# Nanobody variants against a Sphingomonas GAF domain-containing protein

Target sequence: MSPHPANEAQREQAVIRSGALHATGRAELQRVVDLACETFVAPMSSVSIVFRDWQYLIATKGMKAGVYRRSTSFCGHAIMAPDTTFCVPDATRDPRFAGNPVVTDGMELRFYAGAPIIDDHGLPLGTICVIDVEPREPISPSEAQCLETLAADIMAIFHRHALVPTGEPV

Starting nanobody (VHH), numbered sequentially rather than by an antibody scheme: QVQLAESGGGLVQPGGSLRLSCSASGGTFGITIWGWYRQAPGKQRELVASIFEGGFVGTNYADSVKGRFTISRDNVEKRVYLEMNNLKPEDTAVYYCNAVDPYGEYWGQGTQVTVSS

Backbone model:
Amino acid sequence: MSPHPANEAQREQAVIRSGALHATGRAELQRVVDLACETFVAPMSSVSIVFRDWQYLIATKGMKAGVYRRSTSFCGHAIMAPDTTFCVPDATRDPRFAGNPVVTDGMELRFYAGAPIIDDHGLPLGTICVIDVEPREPISPSEAQCLETLAADIMAIFHRHALVPTGEPV
Amino acid sequence: QVQLAESGGGLVQPGGSLRLSCSASGGTFGITIWGWYRQAPGKQRELVASIFEGGFVGTNYADSVKGRFTISRDNVEKRVYLEMNNLKPEDTAVYYCNAVDPYGEYWGQGTQVTVSS
């Protein structure tokens, strides 16, 4: 079960104010997941937003978009340390995930690397990740920086589409 | 600003049915997430059902209501519904409508559902 950070109320407000939950299906986000798969030669990528008990896969490549439980998510763990890229080289050998349904059943996830998407106040909204059904070597510092750059690009996409906070139409 | 109004609550016998409705007024943006939450006396508010529409449609239900309750929405009328069938005494609670748009999150004032023989 993924943990909740101590600042969860502030993080929830950051998610709402970012507009991320309204960004599903945007072509700019699709280009990010496509680039992630290409760059990492990975079969799967997603932009995942963590809100309350759910993860919202708002852009995907190689996997189904949808709303999934936060309690079994990898991104729920990744946002707990927002200043680092989260990497699980082989989920079957990680005590946090070896019994996870996405590892033991269904997708049979083995490799996960995800960079938190960080707002202007240091609050993580979710992740950009790459996923494989085969284990991999731990990501290098340059690979982690690549994911972190994509996370910053996603935050920039959210900023360009942000609405006026007073409720007036844009 | 967005204001939410629930209706459709009431007293019903076990095994009965109710249909809750919630309407949004104010605001100029479509609602991306509608939710129904409930709170029994002395308990924490819990999710009952939610419906997401942003580029796909996704519905989620609490395990205790799956198969008995159905959430649906009308984007033109800015309404969400909760069809509740085969009601049980443990469904007794105040039911709250919840909505999320680009500017914020909104809650209704609640409607009482009482399931009693």

All structures and binding changes here came from computational prediction, not measurement.

## p.Tyr103Arg

Predicted affinity after p.Tyr103Arg in CDR3 turned out higher. The starting nanobody had no reliable binding pose, whereas this variant adopted one. Arg103 itself made no consistent contact with the target, so its contacts did not explain the gain. The variant became the parent sequence.

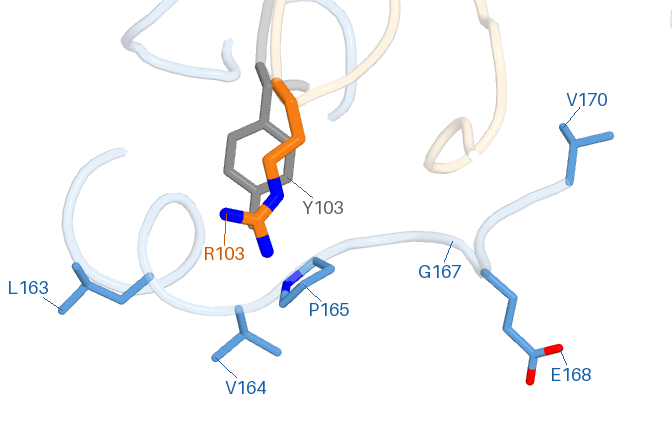
p.Tyr103Arg near target Leu163, Val164 and Pro165, with the old side chain gray, the new one orange and target residues blue. Each close-up shows one of several predicted models, with close polar atoms joined by dashes; the text follows the consensus of the predictions, so the two can differ.

## p.Thr32Val

The binder bearing p.Thr32Val in CDR1 was predicted to fall far short of the parent sequence and was dropped. Thr32 had packed against and hydrogen-bonded to target His22; with valine, no dependable pose emerged. Valine is similar in shape but lacks a hydroxyl, which may have mattered in this background.

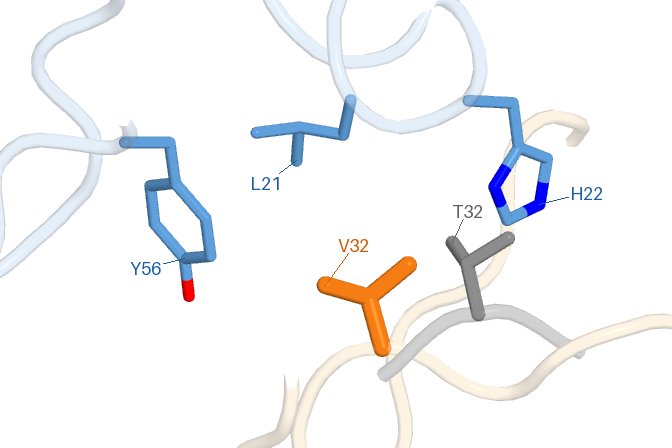
p.Thr32Val with target Leu21, His22 and Tyr56.

## p.Phe52Val

Once p.Phe52Val was made in CDR2, the modelled interaction was severely undermined. Phe52 had rested on target strand residues Tyr56 and Val67, and the variant could not be placed with confidence. Valine was probably too small to cover this hydrophobic surface, and Phe52 stayed.

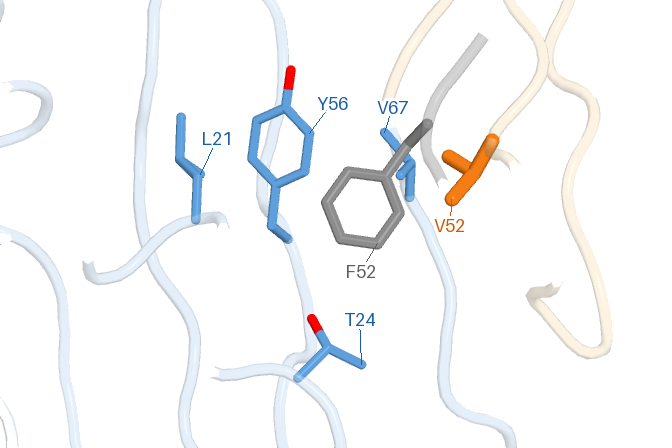
p.Phe52Val with target Leu21, Thr24, Tyr56 and Val67.

## p.Thr32Val, p.Gly58Ala and p.Asp101Thr

Computed affinity following p.Thr32Val, p.Gly58Ala and p.Asp101Thr was higher. Val32 gave up the hydrogen bond to target His22 but packed against both it and Leu21. In CDR2, Ala58 pressed on target Val67, which glycine had only grazed. In CDR3, Thr101 brushed target His22, as aspartate had, and also Ile16.

No single mutation could be credited, but valine at 32, damaging alone, was evidently acceptable in this company. All three entered the parent sequence.

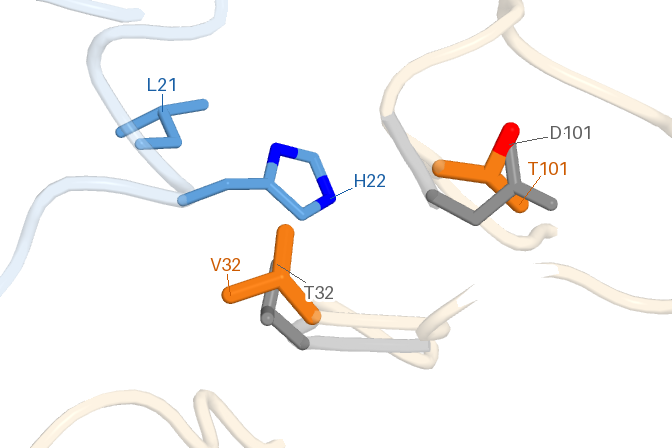
p.Thr32Val and p.Asp101Thr with target Leu21 and His22.

## p.Gly55Thr

The binder bearing p.Gly55Thr in CDR2 performed like the parent sequence in the predictions. Gly55 had skimmed target loop residue Thr24, while Thr55 packed against it and formed a backbone hydrogen bond. These extra contacts brought no clear benefit, and glycine was retained.

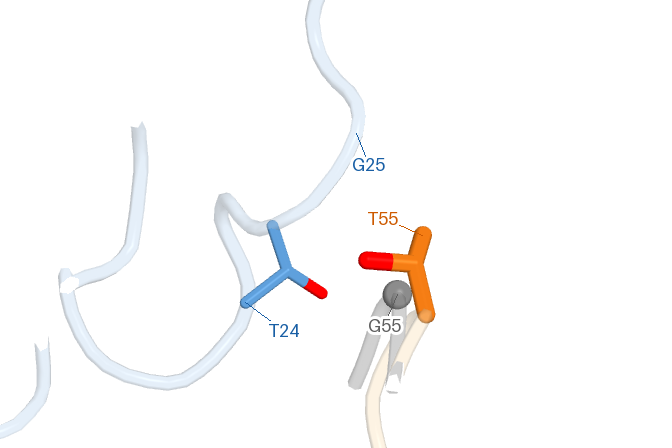
p.Gly55Thr with target Thr24 and Gly25.

## p.Phe29Ser and p.Trp34Met

With p.Phe29Ser and p.Trp34Met in CDR1, the predicted interaction was preserved. Position 29 swapped a glancing contact with target Thr166 for one with Glu168, and neither residue at 34 engaged the target consistently. Framework Asn60 gained packing on target Val67. Both aromatics seemed to contribute little directly, but the mutations were not adopted.

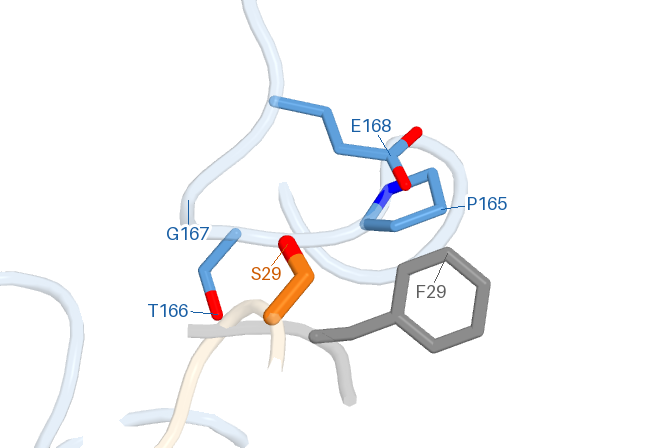
p.Phe29Ser with target Pro165, Thr166, Gly167 and Glu168.

## p.Gly54Phe, p.Phe56Glu and p.Gly104Ile

Expected affinity after p.Gly54Phe, p.Phe56Glu and p.Gly104Ile was far lower, with no trustworthy pose. Phe56 in CDR2 had lain across target Thr24, Ala65, Gly66 and Val67, while Gly54 and Gly104 had lightly touched target Thr24 and Ile16, respectively. A charge on that largely nonpolar patch, or bulk in place of either glycine, could have been responsible. All three were discarded.

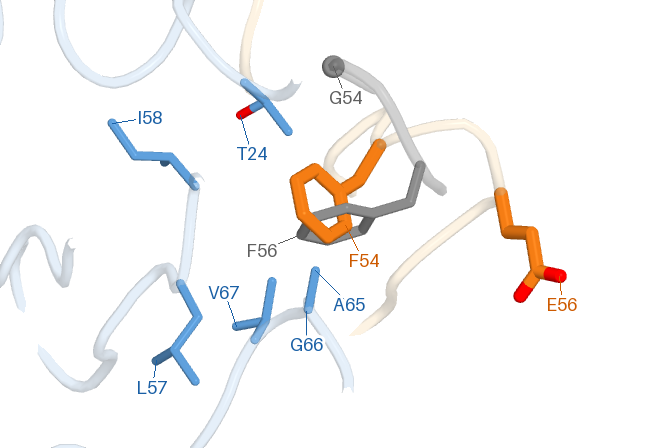
p.Gly54Phe and p.Phe56Glu with target Thr24, Ala65, Gly66 and Val67.

## p.Phe29Tyr, p.Val32His and p.Glu105Asp

The binder bearing p.Phe29Tyr, p.Val32His and p.Glu105Asp was predicted to do much worse than the parent sequence, lacked a reliable pose and was set aside. Phe29 had been peripheral, but Val32 had packed on target Leu21 and His22. Glu105 in CDR3 had lain against target Ile16 and formed a salt bridge with Arg52. Histidine may have been too bulky or aspartate too short; this variant could not separate the causes.

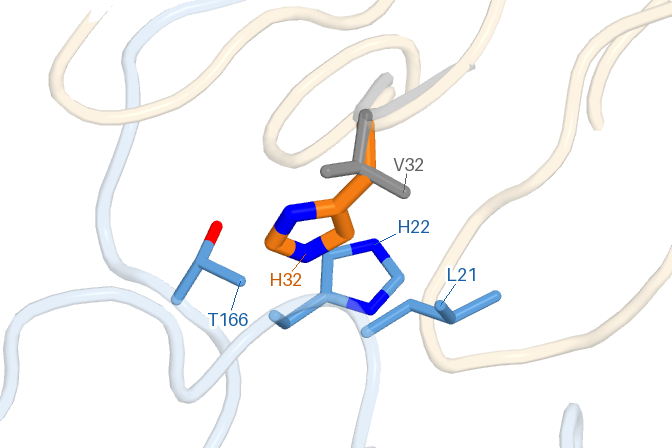
p.Val32His, laid onto the parent's pose, with target Leu21, His22 and Thr166.

## p.Pro102Glu

Once p.Pro102Glu was made in CDR3, the modelled interaction was strengthened. Glu102 kept proline's packing on target His22 and Thr166, adding a backbone hydrogen bond to the first and a hydrogen bond to the second. Binder Phe52 also gained packing on target Leu21. Replacing proline frees a backbone NH and relaxes the loop, either of which may have helped. This variant became the parent sequence.

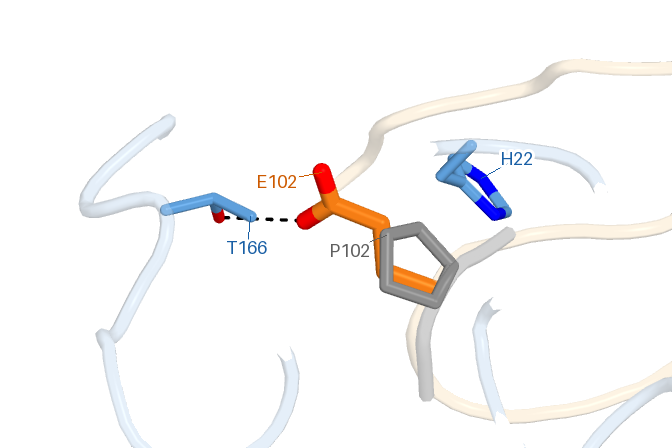
p.Pro102Glu with target His22 and Thr166.

## p.Gly26Phe

Predicted affinity following p.Gly26Phe in CDR1 was essentially unchanged, and the mutation was not kept. Gly26 had grazed target Val170, whereas Phe26 found no regular partner. Binder Glu102 lost its hydrogen bond and packing with target Thr166, suggesting that those contacts were dispensable.

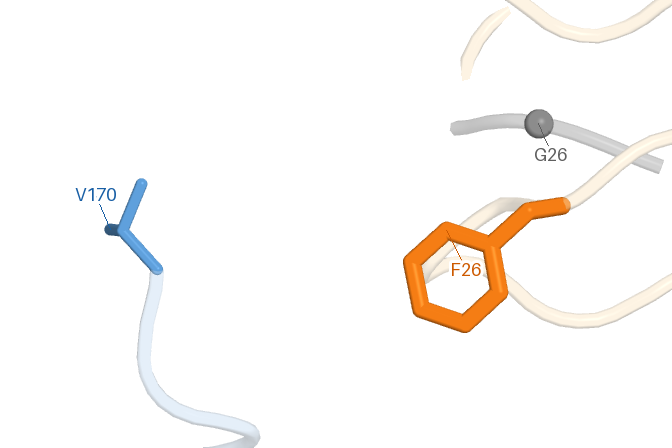
p.Gly26Phe with target Val170.

## p.Gly30His and p.Thr101Leu

The binder bearing p.Gly30His and p.Thr101Leu was predicted to match the parent sequence, which stayed in place. His30 in CDR1 kept glycine's backbone hydrogen bond to target His22 and added packing and another hydrogen bond there. Leu101 still brushed target His22 but no longer Ile16. Elsewhere, Arg103 gained packing on target Ala162, and Glu102 stopped packing on target Thr166.

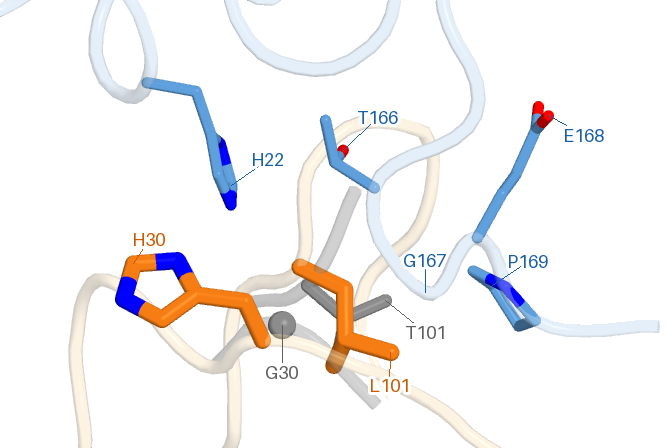
p.Gly30His and p.Thr101Leu with target His22, Thr166 and Glu168.

## p.Phe29Tyr

With p.Phe29Tyr alone, the computed interaction was preserved, and the parent sequence stood. Phe29 had by then been resting on target Val170, and Tyr29 lay on neighboring Pro169 instead. This tolerance suggested that the earlier triple variant containing Tyr29 had suffered from its changes at 32 or 105.

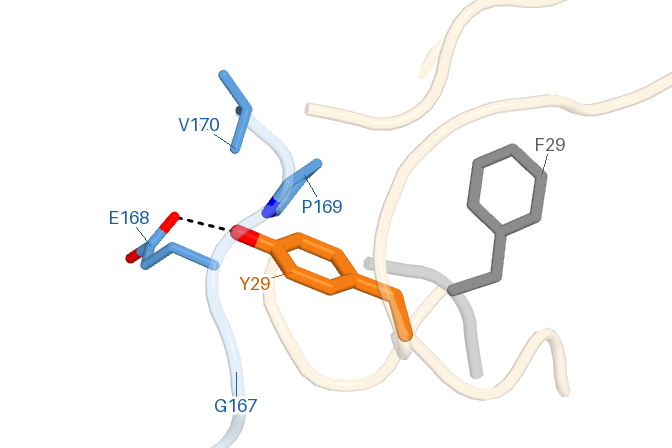
p.Phe29Tyr with target Glu168, Pro169 and Val170.

## p.Ile33Met, p.Ser50Gln and p.Glu105Asn

Modelled affinity after p.Ile33Met, p.Ser50Gln and p.Glu105Asn was far lower, and no convincing pose remained. Ile33 in CDR1 had packed against target Phe51 and Tyr56, while Ser50 in CDR2 had made no lasting contact. Neutral asparagine could not replace the salt bridge from Glu105 to target Arg52, although the other mutations might also have contributed. None was carried forward.

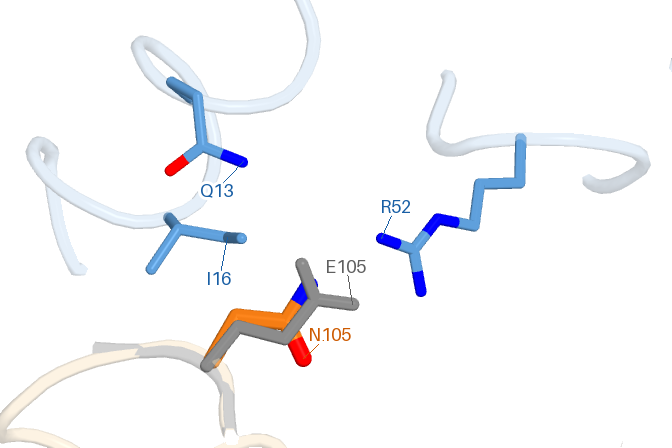
p.Glu105Asn, laid onto the parent's pose, with target Gln13, Ile16 and Arg52.

## p.Glu105Ser

The binder bearing p.Glu105Ser was predicted to underperform the parent sequence by a wide margin and was rejected. This change alone left the pose undetermined. Serine lacks both the charge to pair with target Arg52 and the length to lie along Ile16. Both properties probably mattered, consistent with the variants containing Asp105 and Asn105.

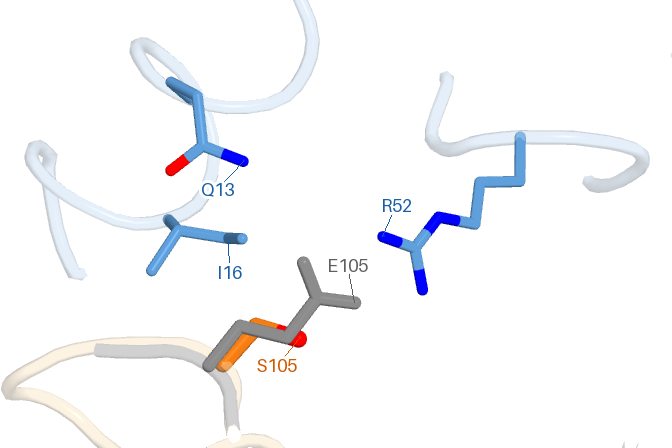
p.Glu105Ser, laid onto the parent's pose, with target Gln13, Ile16 and Arg52.

## p.Phe56Leu

Once p.Phe56Leu was made, the predicted interaction was weakened. Leu56 still packed on target Ala65 and Gly66 but lost Thr24 and Val67. Hydrophobicity alone seemed insufficient, with the broad ring needed to span the patch, and Phe56 was retained.

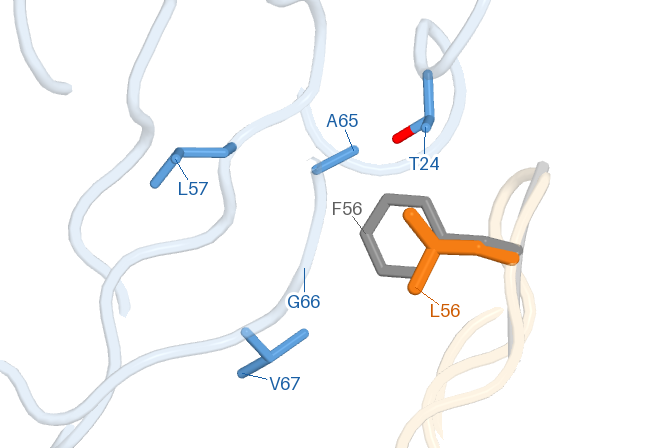
p.Phe56Leu with target Thr24, Ala65, Gly66 and Val67.

## p.Asn98Leu

Computed affinity following p.Asn98Leu in CDR3 was lower, so asparagine stayed. Asn98 had only skimmed target Arg52, and Leu98 made no persistent contact. Binder Phe52 lost its packing on target Leu21, and Glu102 its hydrogen bond to target Thr166. The effect may have been indirect, through the positioning of the loops.

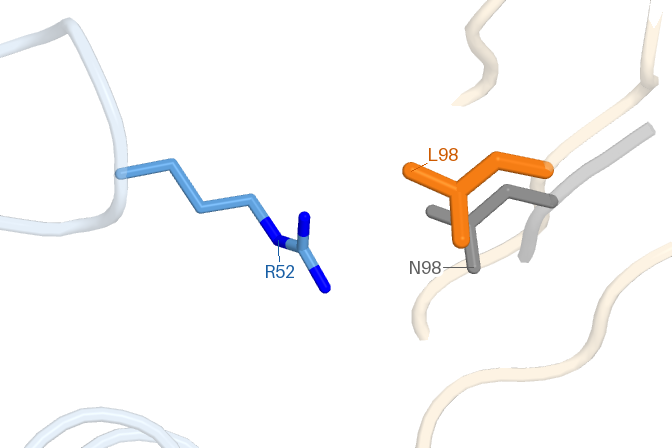
p.Asn98Leu with target Arg52.

## p.Gly30Ser and p.Val100Ile

The binder bearing p.Gly30Ser and p.Val100Ile was predicted to outperform the parent sequence, and both mutations were kept. Ser30 maintained the backbone hydrogen bond to target His22. In CDR3, Ile100 retained valine's packing on target Phe51 and also reached Ile16. Its extra carbon plausibly filled hydrophobic space, though neither mutation was tested alone.

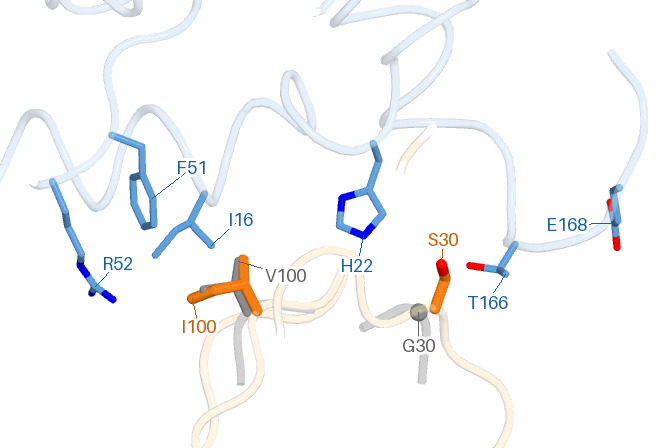
p.Val100Ile and p.Gly30Ser with target Ile16, His22 and Phe51.

## Final design and the target's preferences

The last variant was the best overall: QVQLAESGGGLVQPGGSLRLSCSASGGTFSIVIWGWYRQAPGKQRELVASIFEGGFVATNYADSVKGRFTISRDNVEKRVYLEMNNLKPEDTAVYYCNAITERGEYWGQGTQVTVSS

It carried p.Gly30Ser, p.Thr32Val, p.Gly58Ala, p.Val100Ile, p.Asp101Thr, p.Pro102Glu and p.Tyr103Arg. It was predicted to bind far better than the starting nanobody, with moderate confidence in the interface.

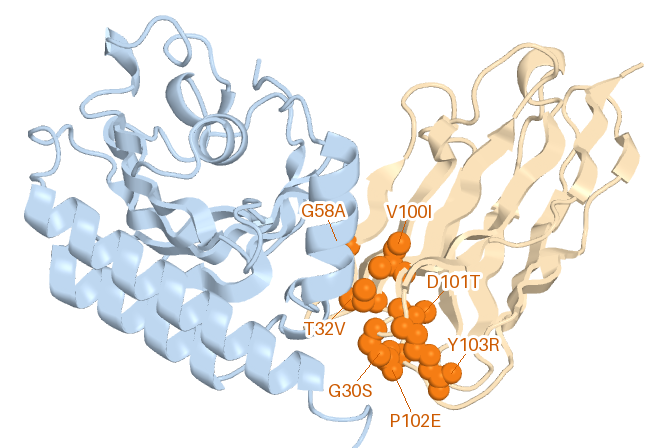
The final complex, with the target pale blue, the binder pale orange and side chains that differ from the start as orange spheres.

The predictions favored a hydrophobic interface with a few polar anchors. Single mutations gave the clearest support to three binder residues: aromatic Phe52 against target Leu21, Thr24, Tyr56 and Val67; aromatic Phe56 across target Thr24 and Ala65 to Val67; and long, acidic Glu105 against target Ile16 and Arg52.

Aliphatic side chains completed the packing, with Val32 on target Leu21 and His22, Ile33 on target Phe51 and Tyr56, Ala58 on target Val67, and Ile100 on target Ile16 and Phe51. Target His22 made backbone hydrogen bonds with binder positions 30 and 102, where glutamate was preferred to proline. Arginine was preferred to tyrosine at 103 for reasons that remained unclear. Framework Tyr37 hydrogen-bonded to target Arg52, and Asp63 paired with target Arg69 despite the like charge of binder Lys66 nearby, but none of these was varied.

The predictions argued against shrinking the binder's Phe52 or Phe56, shortening or neutralizing Glu105, placing leucine at 98, or introducing Val32 without its accompanying mutations. The changes tried at 26, 29, 34 and 55 offered no clear advantage.